# Fitting a nanobody to a strand surface of a Flavobacterium adhesin domain

A surface that mixes hydrophobic and charged side chains poses a double problem: a binder must cover the nonpolar groups without leaving buried charges unpaired. The site considered here, on an auto-transporter adhesin head GIN domain-containing protein from Flavobacterium, presented aromatic and aliphatic residues on β-strands, with lysine, arginine and aspartate nearby.

Target sequence: MDTSNLKNKTIFLFILILMGCKREYTCKEYVLSYNYTSLQIERINENEIKNLRFFVKRNDSIINKGHLEVIEKLSKNRTLVKFKFFKVDTIYKTDTIYLNLKNASHYITGTEEVCVETTVGAPFIKVYKIDGVEFTEGEGFLKN

Starting nanobody (VHH): EVQLVESGGGLVQAGGSLRLSCVASGITLENDILAWYRQPPGNERDWVATIFGTLKLYADSVKGRFTVSRDNAKNTLYLQMNSLEPEDTATYYCWDFDDEIWGQGTLVTVSS

Folding the sequences together gives this model.
Amino acid sequence: MDTSNLKNKTIFLFILILMGCKREYTCKEYVLSYNYTSLQIERINENEIKNLRFFVKRNDSIINKGHLEVIEKLSKNRTLVKFKFFKVDTIYKTDTIYLNLKNASHYITGTEEVCVETTVGAPFIKVYKIDGVEFTEGEGFLKN
Amino acid sequence: EVQLVESGGGLVQAGGSLRLSCVASGITLENDILAWYRQPPGNERDWVATIFGTLKLYADSVKGRFTVSRDNAKNTLYLQMNSLEPEDTATYYCWDFDDEIWGQGTLVTVSS
């Protein structure tokens, strides 16, 4: 069935540990340019992806909408995509992005940047939750 | 001409039911992000429900009592309102987020 949820949480924690962090902290509970945020889609072709739509709910308001753009095909069953918003907007940790695929619906919450101090600087990592399961950006996937 | 026209409002006693309709012309509602909002007298417009494909979302104040639906053949959005309370008194508007258009509104008055 679906064991990827446990692996994804473990991968996030493992990445932070491997960076040799002496300090981890949330530095932003938002992402300024969510248009550059990526995730994967399972079992859907490129022509179907461009017809997929999402909207953003903040509190009790719909504040934005958009579609997904293909970045690259990773395998026969997986395609890397990014968000393309109708308006360029900031996405907060408490915002919800609702997406409909052909055979499934998903929601994304918990968008934030986690800052990690290392000897090579202070990089940040984007994270989000898909259907309540946390992922590092690019590693999340939508099942069709 | 593109427009949304709400209907079905009226006076109803508490505990009663009412079905609102929102008929679109000049556009197709299928697969649009559609919503119902309401504006109580003297107050701001509040979100009530959203329908997007098979996804239906409701404000906490109406969950279990209201149902949003769509008839693509009739190009019509519906709001079924059951167990109405005086606090449900408002002008109800339909909204098509994709085309960014509002209807003119239909008044619902719930008497005790």
């Amino acid at each position: 069935m679906d064991t990827s949820n446990l692996k994804n949480k473990t991968i996030f924690l493992f990445i932070l540990i491997l960076m040799g962090c002496k300090r981890e902290y949330t530095c932003k509970e938002y992402v300024l340019s969510y248009n550059y945020t990526s995730l994967q889609i399972e079992r859907i072709n490129e022509n179907e992806i461009k017809n997929l739509r999402f909207f953003v709910k903040r509190n009790d308001s719909i504040i934005n909408k958009g579609h997904l753009e293909v970045i690259e095909k990773l395998s026969k069953n997986r395609t890397l995509v990014k968000f393309k918003f109708f308006k360029v907007d900031t996405i907060y940790k408490t915002d919800t992005i609702y997406l409909n695929l052909k055979n499934a619906s998903h929601y994304i919450t918990g968008t934030e940047e986690v800052c990690v101090e290392t000897t090579v600087g202070a990089p940040f990592i984007k994270v989000y939750k898909i259907d309540g399961v946390e992922f590092t950006e690019g590693e999340g996937f939508l099942k069709n | 001409e593109v427009q949304l026209v709400e209907s079905g409002g009226g006076l109803v006693q508490a505990g009663g039911s009412l079905r609102l309709s929102c008929v679109a012309s000049g556009i197709t509602l299928e697969n649009d992000i559609l919503a119902w909002y309401r504006q109580p007298p003297g107050n701001e417009r509040d979100w009530v429900a959203t329908i997007f494909g098979t996804l239906k979302l409701y404000a906490d104040s109406v969950k279990g009592r209201f149902t949003v639906s769509r008839d693509n053949a009739k190009n019509t959005l519906y709001l079924q309102m059951n167990s109405l309370e005086p606090e449900d008194t408002a002008t109800y508007y339909c909204w098509d987020f994709d085309d960014e258009i509002w209807g003119q509104g239909t008044l619902v008055t719930v008497s005790s």

All structures and changes in binding were computed, and none was checked by experiment. Residues are numbered sequentially along each chain, not by an antibody scheme. Each mutant was made from the best design so far, called the template.

In the starting model, binder Ile33, Phe52, Leu55 and Leu57 gathered around target Phe55. In the binder's CDR3, Phe97 lay against target Ile62, Asn64 and Lys65, while Asp98 formed salt bridges with target Arg53 and Lys65.

## 1. N31D

The CDR1 substitution N31D gave a predicted loss. Asn31 had made a backbone hydrogen bond to target Arg53, and the mutant could not be placed reliably on the target. Aspartate might have been expected to suit a neighboring arginine, so the contacts did not explain the result.

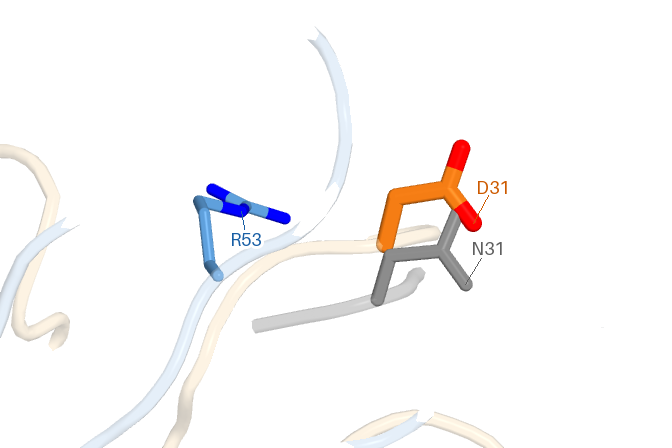
Binder substitution N31D beside target Arg53, with the old side chain in gray, the new one in orange and the target in blue. Each close-up shows one of several predicted models, with close polar atoms joined by dashes; some don't hold up in repeat predictions, and the text doesn't count them.

## 2. F52S

The calculation disfavored F52S, in CDR2. Phe52 had rested against target Arg53, Phe55 and Asn100, with a backbone hydrogen bond to the last. Serine left the binding mode uncertain, probably because so small a side chain could not replace the ring's packing surface.

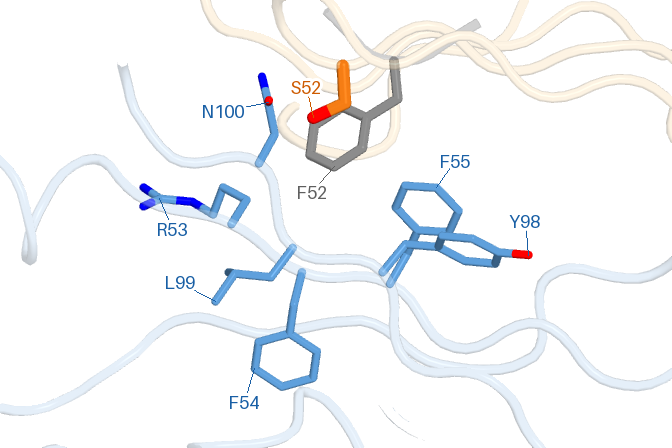
Binder substitution F52S among target Arg53, Phe55, Asn100 and their neighbors.

## 3. L57N and D98F

Combining L57N in CDR2 with D98F in CDR3 produced a predicted loss, with no dependable model of the complex. Leu57 had covered target Phe55 and Tyr98, and binder Asp98 had paired with target Arg53 and Lys65. Either the added polarity beside the rings or the missing charge could have been responsible.

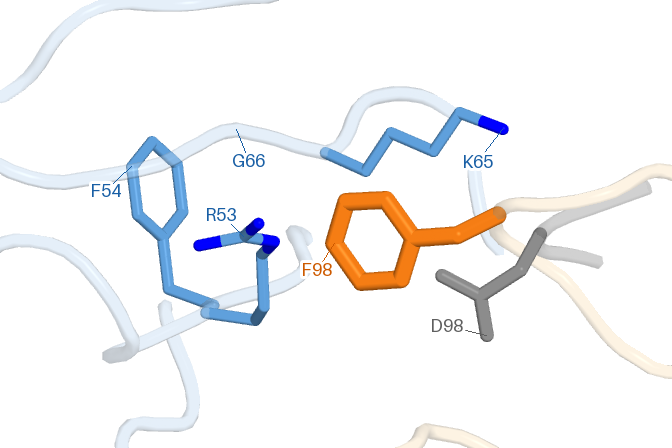
Binder substitution D98F with target Arg53, Phe54, Lys65 and Gly66.

## 4. L57H

L57H was disfavored by the calculation. Leucine had offered a flexible nonpolar surface to target Phe55 and Tyr98, whereas the histidine mutant found no well-defined position. A rigid, polar imidazole may have suited this aromatic patch poorly.

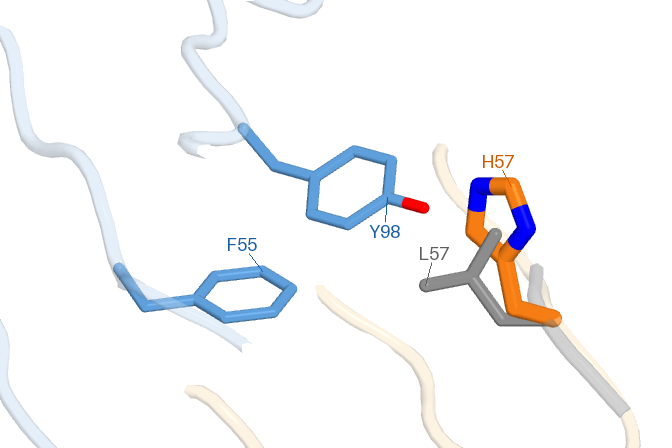
The L57H mutant superimposed on the template's pose, beside target Phe55 and Tyr98.

## 5. I33L and T50V

Together, I33L in CDR1 and T50V in CDR2 brought a predicted gain, and this mutant became the template. Ile33 had touched only target Phe55, but Leu33 also reached Ile62 and Lys65. Binder Val50 packed against target Phe55 and Ile62, which threonine had only grazed.

The nanobody also shifted. Its Phe52 met target Lys65 and its Leu55 met target Phe54 and Leu99, while its Asn31 lost the bond to target Arg53 and its Trp47 left target Lys57 and Asp60. Broader nonpolar packing plausibly outweighed these losses, although neither substitution could be credited alone.

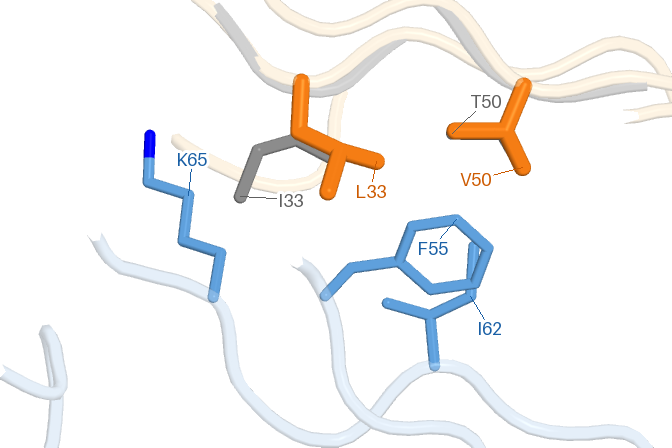
I33L and T50V near target Phe55, Ile62 and Lys65, with the old binder superimposed on the new pose.

## 6. F97Y

A large predicted loss followed F97Y, in CDR3. In the template, Phe97 nestled among target Ile62, Ile63, Asn64, Lys65, Phe86 and Lys87. Tyrosine added only a hydroxyl, yet no reliable complex emerged. Such close surroundings may have offered that group neither room nor a hydrogen-bond partner.

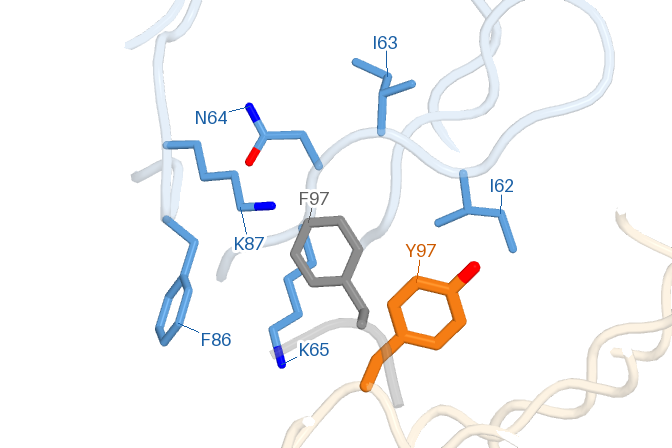
Binder substitution F97Y with target Ile62 through Lys65, Phe86 and Lys87.

## 7. D98L and E100D

The CDR3 pair D98L and E100D was strongly disfavored by the calculation, and the mutant's placement was uncertain. Binder Asp98 and Glu100 had formed salt bridges with target Lys65 and Lys87, respectively. One substitution removed a carboxylate and the other shortened the reach of one, so either or both bridges may have mattered.

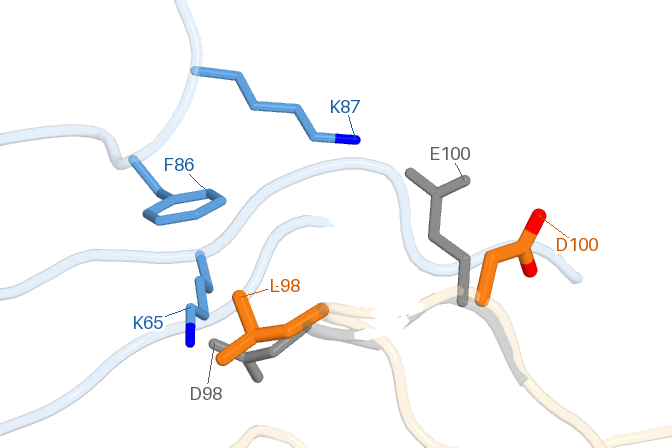
The D98L, E100D mutant superimposed on the template's pose, near target Lys65, Phe86 and Lys87.

## 8. L57V

The calculation favored L57V, which was carried into the template. Valine kept leucine's contacts with target Phe55 and Tyr98. In the binder's framework, Trp47 regained target Lys57, although Asp46 came close to the like charge of target Asp60. A shorter side chain that remained nonpolar, unlike histidine, perhaps let the surfaces settle together better.

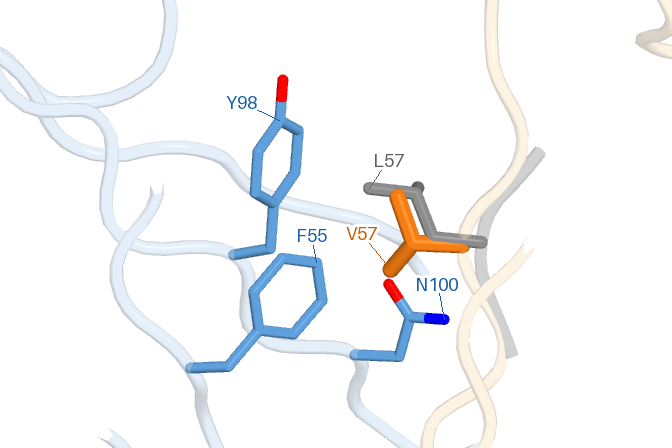
Binder substitution L57V with target Phe55, Tyr98 and Asn100.

## 9. K56Q

Predicted binding was essentially unchanged by K56Q in CDR2, and the template kept lysine. Both residues made a backbone hydrogen bond to target Asn100, an interaction that apparently did not need the positive charge.

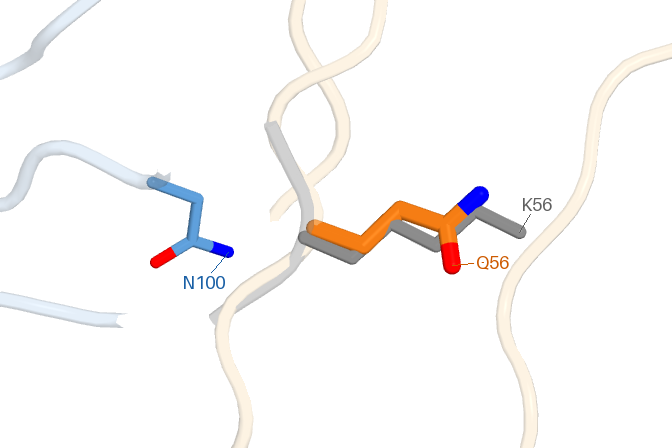
Binder substitution K56Q beside target Asn100.

## 10. F52L and T54I

Two CDR2 substitutions, F52L and T54I, led to a predicted loss. Leu52 retained the ring's contacts with target Arg53 and Lys65 but not those with Phe54 and Gly66. Binder residue 54 only brushed target Asn51 in either form. Elsewhere, binder Val50 gained contact with target Ile62, and binder Leu55 lost target Arg53. Reduced coverage at position 52 was the likelier cause, though it was not isolated.

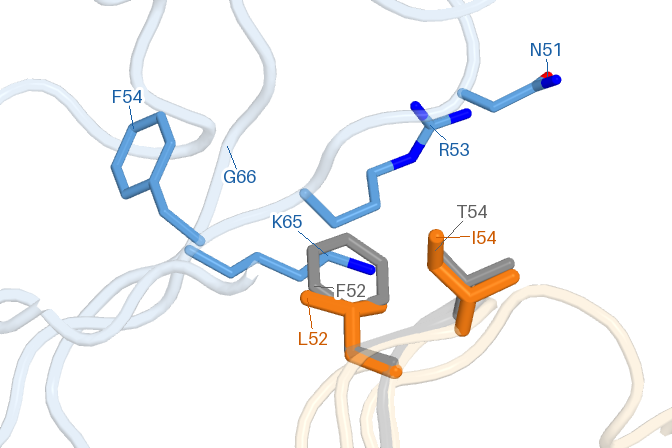
Binder substitutions F52L and T54I with target Asn51, Arg53, Phe54, Lys65 and Gly66.

## 11. N31F

N31F was neutral in the calculation and was not kept. Asparagine and phenylalanine each made only glancing contact with target Lys65, so the ring presumably found little to cover at this edge of the interface.

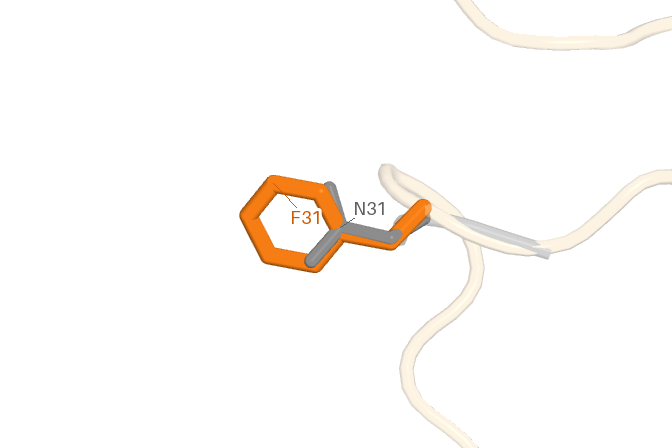
Binder substitution N31F, with no target residue near enough to be drawn.

## 12. W95D

With W95D, at the base of CDR3, the predicted loss was large. Trp95 had no persistent contact with the target in this template, so direct contacts did not explain why the mutant lacked a reliable binding mode. The indole may have supported the loop's shape in a way that a small, charged residue could not.

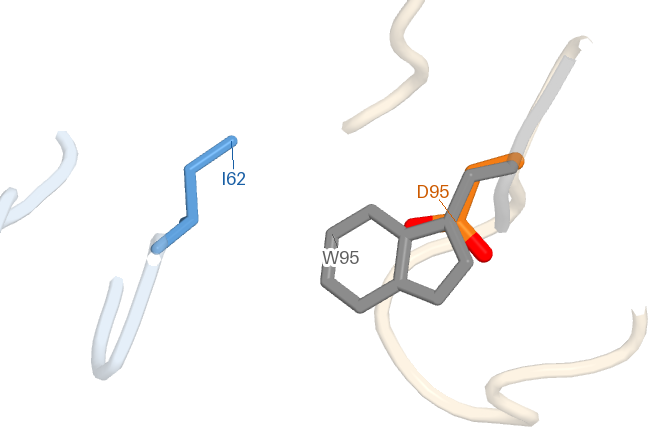
The W95D mutant superimposed on the template's pose, near target Ile62.

## 13. V50T

V50T, which restored the starting residue, yielded a predicted gain and gave the new template. Threonine packed against target Phe55 as valine had, and the binder's framework Tyr37 gained a hydrogen bond to the backbone of target Asp60. Since the two side chains are similar in shape, the benefit may have been indirect. The result also suggested that Leu33 had driven the gain in mutant 5, although the background had since changed.

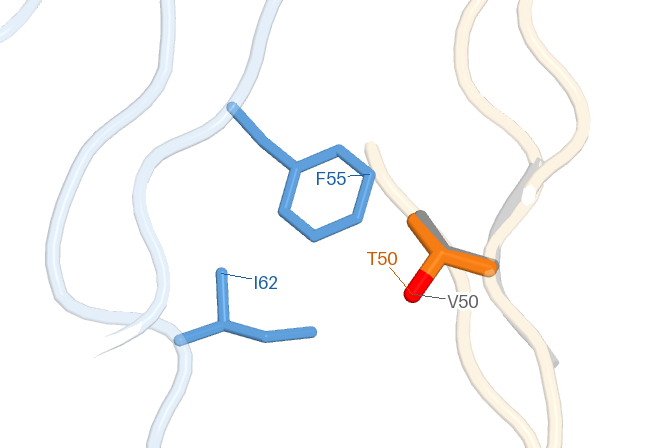
Binder substitution V50T with target Phe55 and Ile62.

## 14. N31D

On this template, N31D made no appreciable difference to predicted binding and was not retained. Both residues merely skimmed target Lys65. The same substitution had been disfavored when Asn31 was bonded to target Arg53, which suggested that the position's tolerance depended on how the nanobody sat.

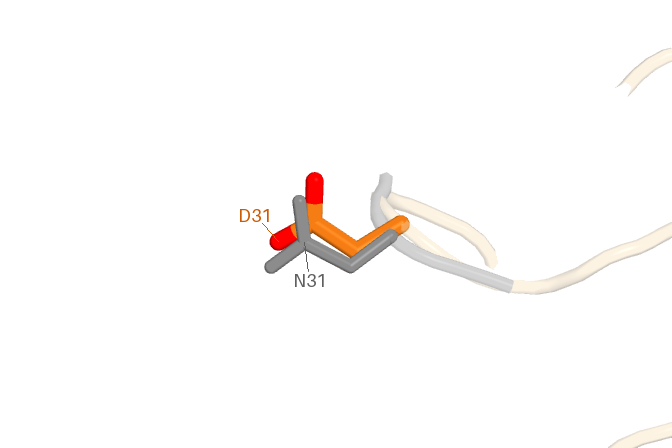
Binder substitution N31D, with no target residue within drawing range.

## 15. N31K and L33Y

The calculation strongly disfavored the CDR1 pair N31K and L33Y. Lys31 made no lasting contact, and Tyr33 kept target Phe55 but lost Ile62 and Lys65. The nanobody moved: its Trp47 met target Ile62, and its Phe52 exchanged target Lys65 for Phe55 and a backbone hydrogen bond to Asn100. Target Asp60 lost both its bond to binder Tyr37 and its proximity to binder Asp46. Given the recent tolerance at position 31, the bulky tyrosine was the more probable cause.

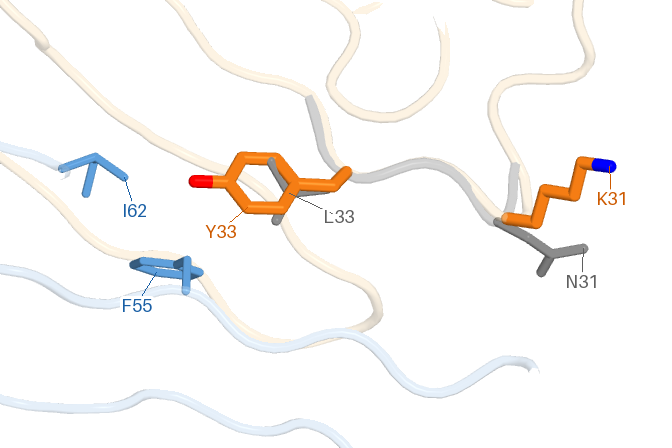
L33Y and N31K near target Phe55 and Ile62, with the old binder superimposed on the new pose.

## 16. K56Y

K56Y produced neither a predicted gain nor a loss, so the template stood. The backbone hydrogen bond to target Asn100 persisted, as it had with glutamine, again implying that the side chain mattered little.

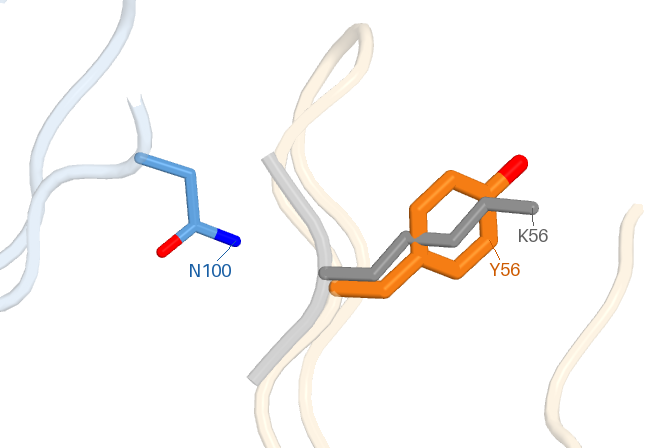
Binder substitution K56Y beside target Asn100.

## 17. L33Y

Alone, L33Y caused a large predicted loss. Leu33 had fitted against target Phe55, Ile62 and Lys65, whereas the mutant could not be positioned with confidence. Tyrosine was thus damaging even without N31K, probably because it was too large or too polar for this space.

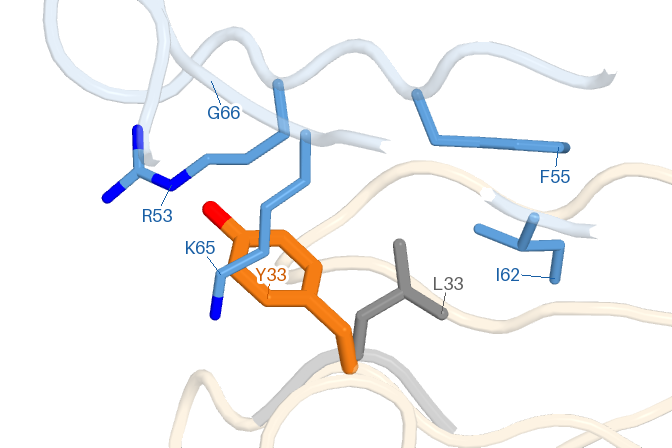
The L33Y mutant superimposed on the template's pose, among target Arg53, Phe55, Ile62, Lys65 and Gly66.

## 18. F52E and W95L

The mutant carrying F52E and W95L was heavily disfavored by the calculation. Phe52 had packed against target Arg53, Phe54 and Lys65, but Glu52 made only a backbone hydrogen bond to target Asn100, with no salt bridge. Binder Trp95 touched target Ile62 in this template, and leucine did not sustain that contact. Binder Phe97 also lost target Phe86. Removing either aromatic side chain could have contributed.

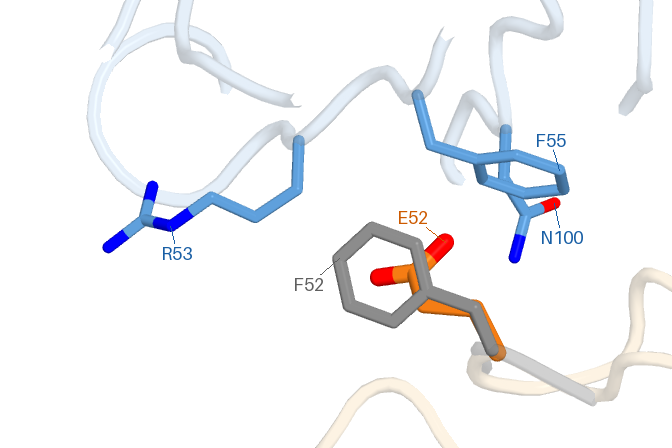
F52E near target Arg53, Phe55 and Asn100, with the old binder superimposed on the new pose.

## The resulting design

The best design was mutant 13, which differed from the start only by I33L and L57V. It showed a large predicted gain over the starting nanobody, and its interface was modelled with confidence.

Final sequence: EVQLVESGGGLVQAGGSLRLSCVASGITLENDLLAWYRQPPGNERDWVATIFGTLKVYADSVKGRFTVSRDNAKNTLYLQMNSLEPEDTATYYCWDFDDEIWGQGTLVTVSS

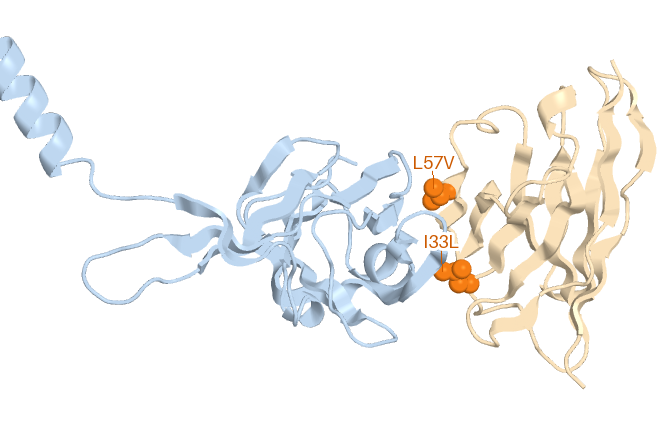
The final complex, with the target in pale blue, the binder in pale orange and the side chains from I33L and L57V as orange spheres.

## What this target wants from a binder

The predictions favored compact aliphatic side chains around target Phe55: leucine at binder position 33, also reaching target Ile62 and Lys65, and valine at binder position 57, against target Tyr98. Threonine was preferred to valine at binder position 50 in the later background. Phenylalanine was favored at binder positions 52 and 97, where the rings lay against both hydrophobic and basic target residues, and tryptophan at 95.

The calculations also supported keeping binder Asp98 and Glu100 opposite target Lys65 and Lys87, although neither was changed alone. Binder position 56 tolerated varied side chains without gain, as did position 31 once the nanobody had shifted.

The binder changes to avoid, by these predictions, were tyrosine at 33 or 97, histidine at 57, and replacement of the aromatic residue at 52 or 95 with a small polar one. Close nonpolar fit, bordered by complementary charges, appeared to serve this site better than added bulk.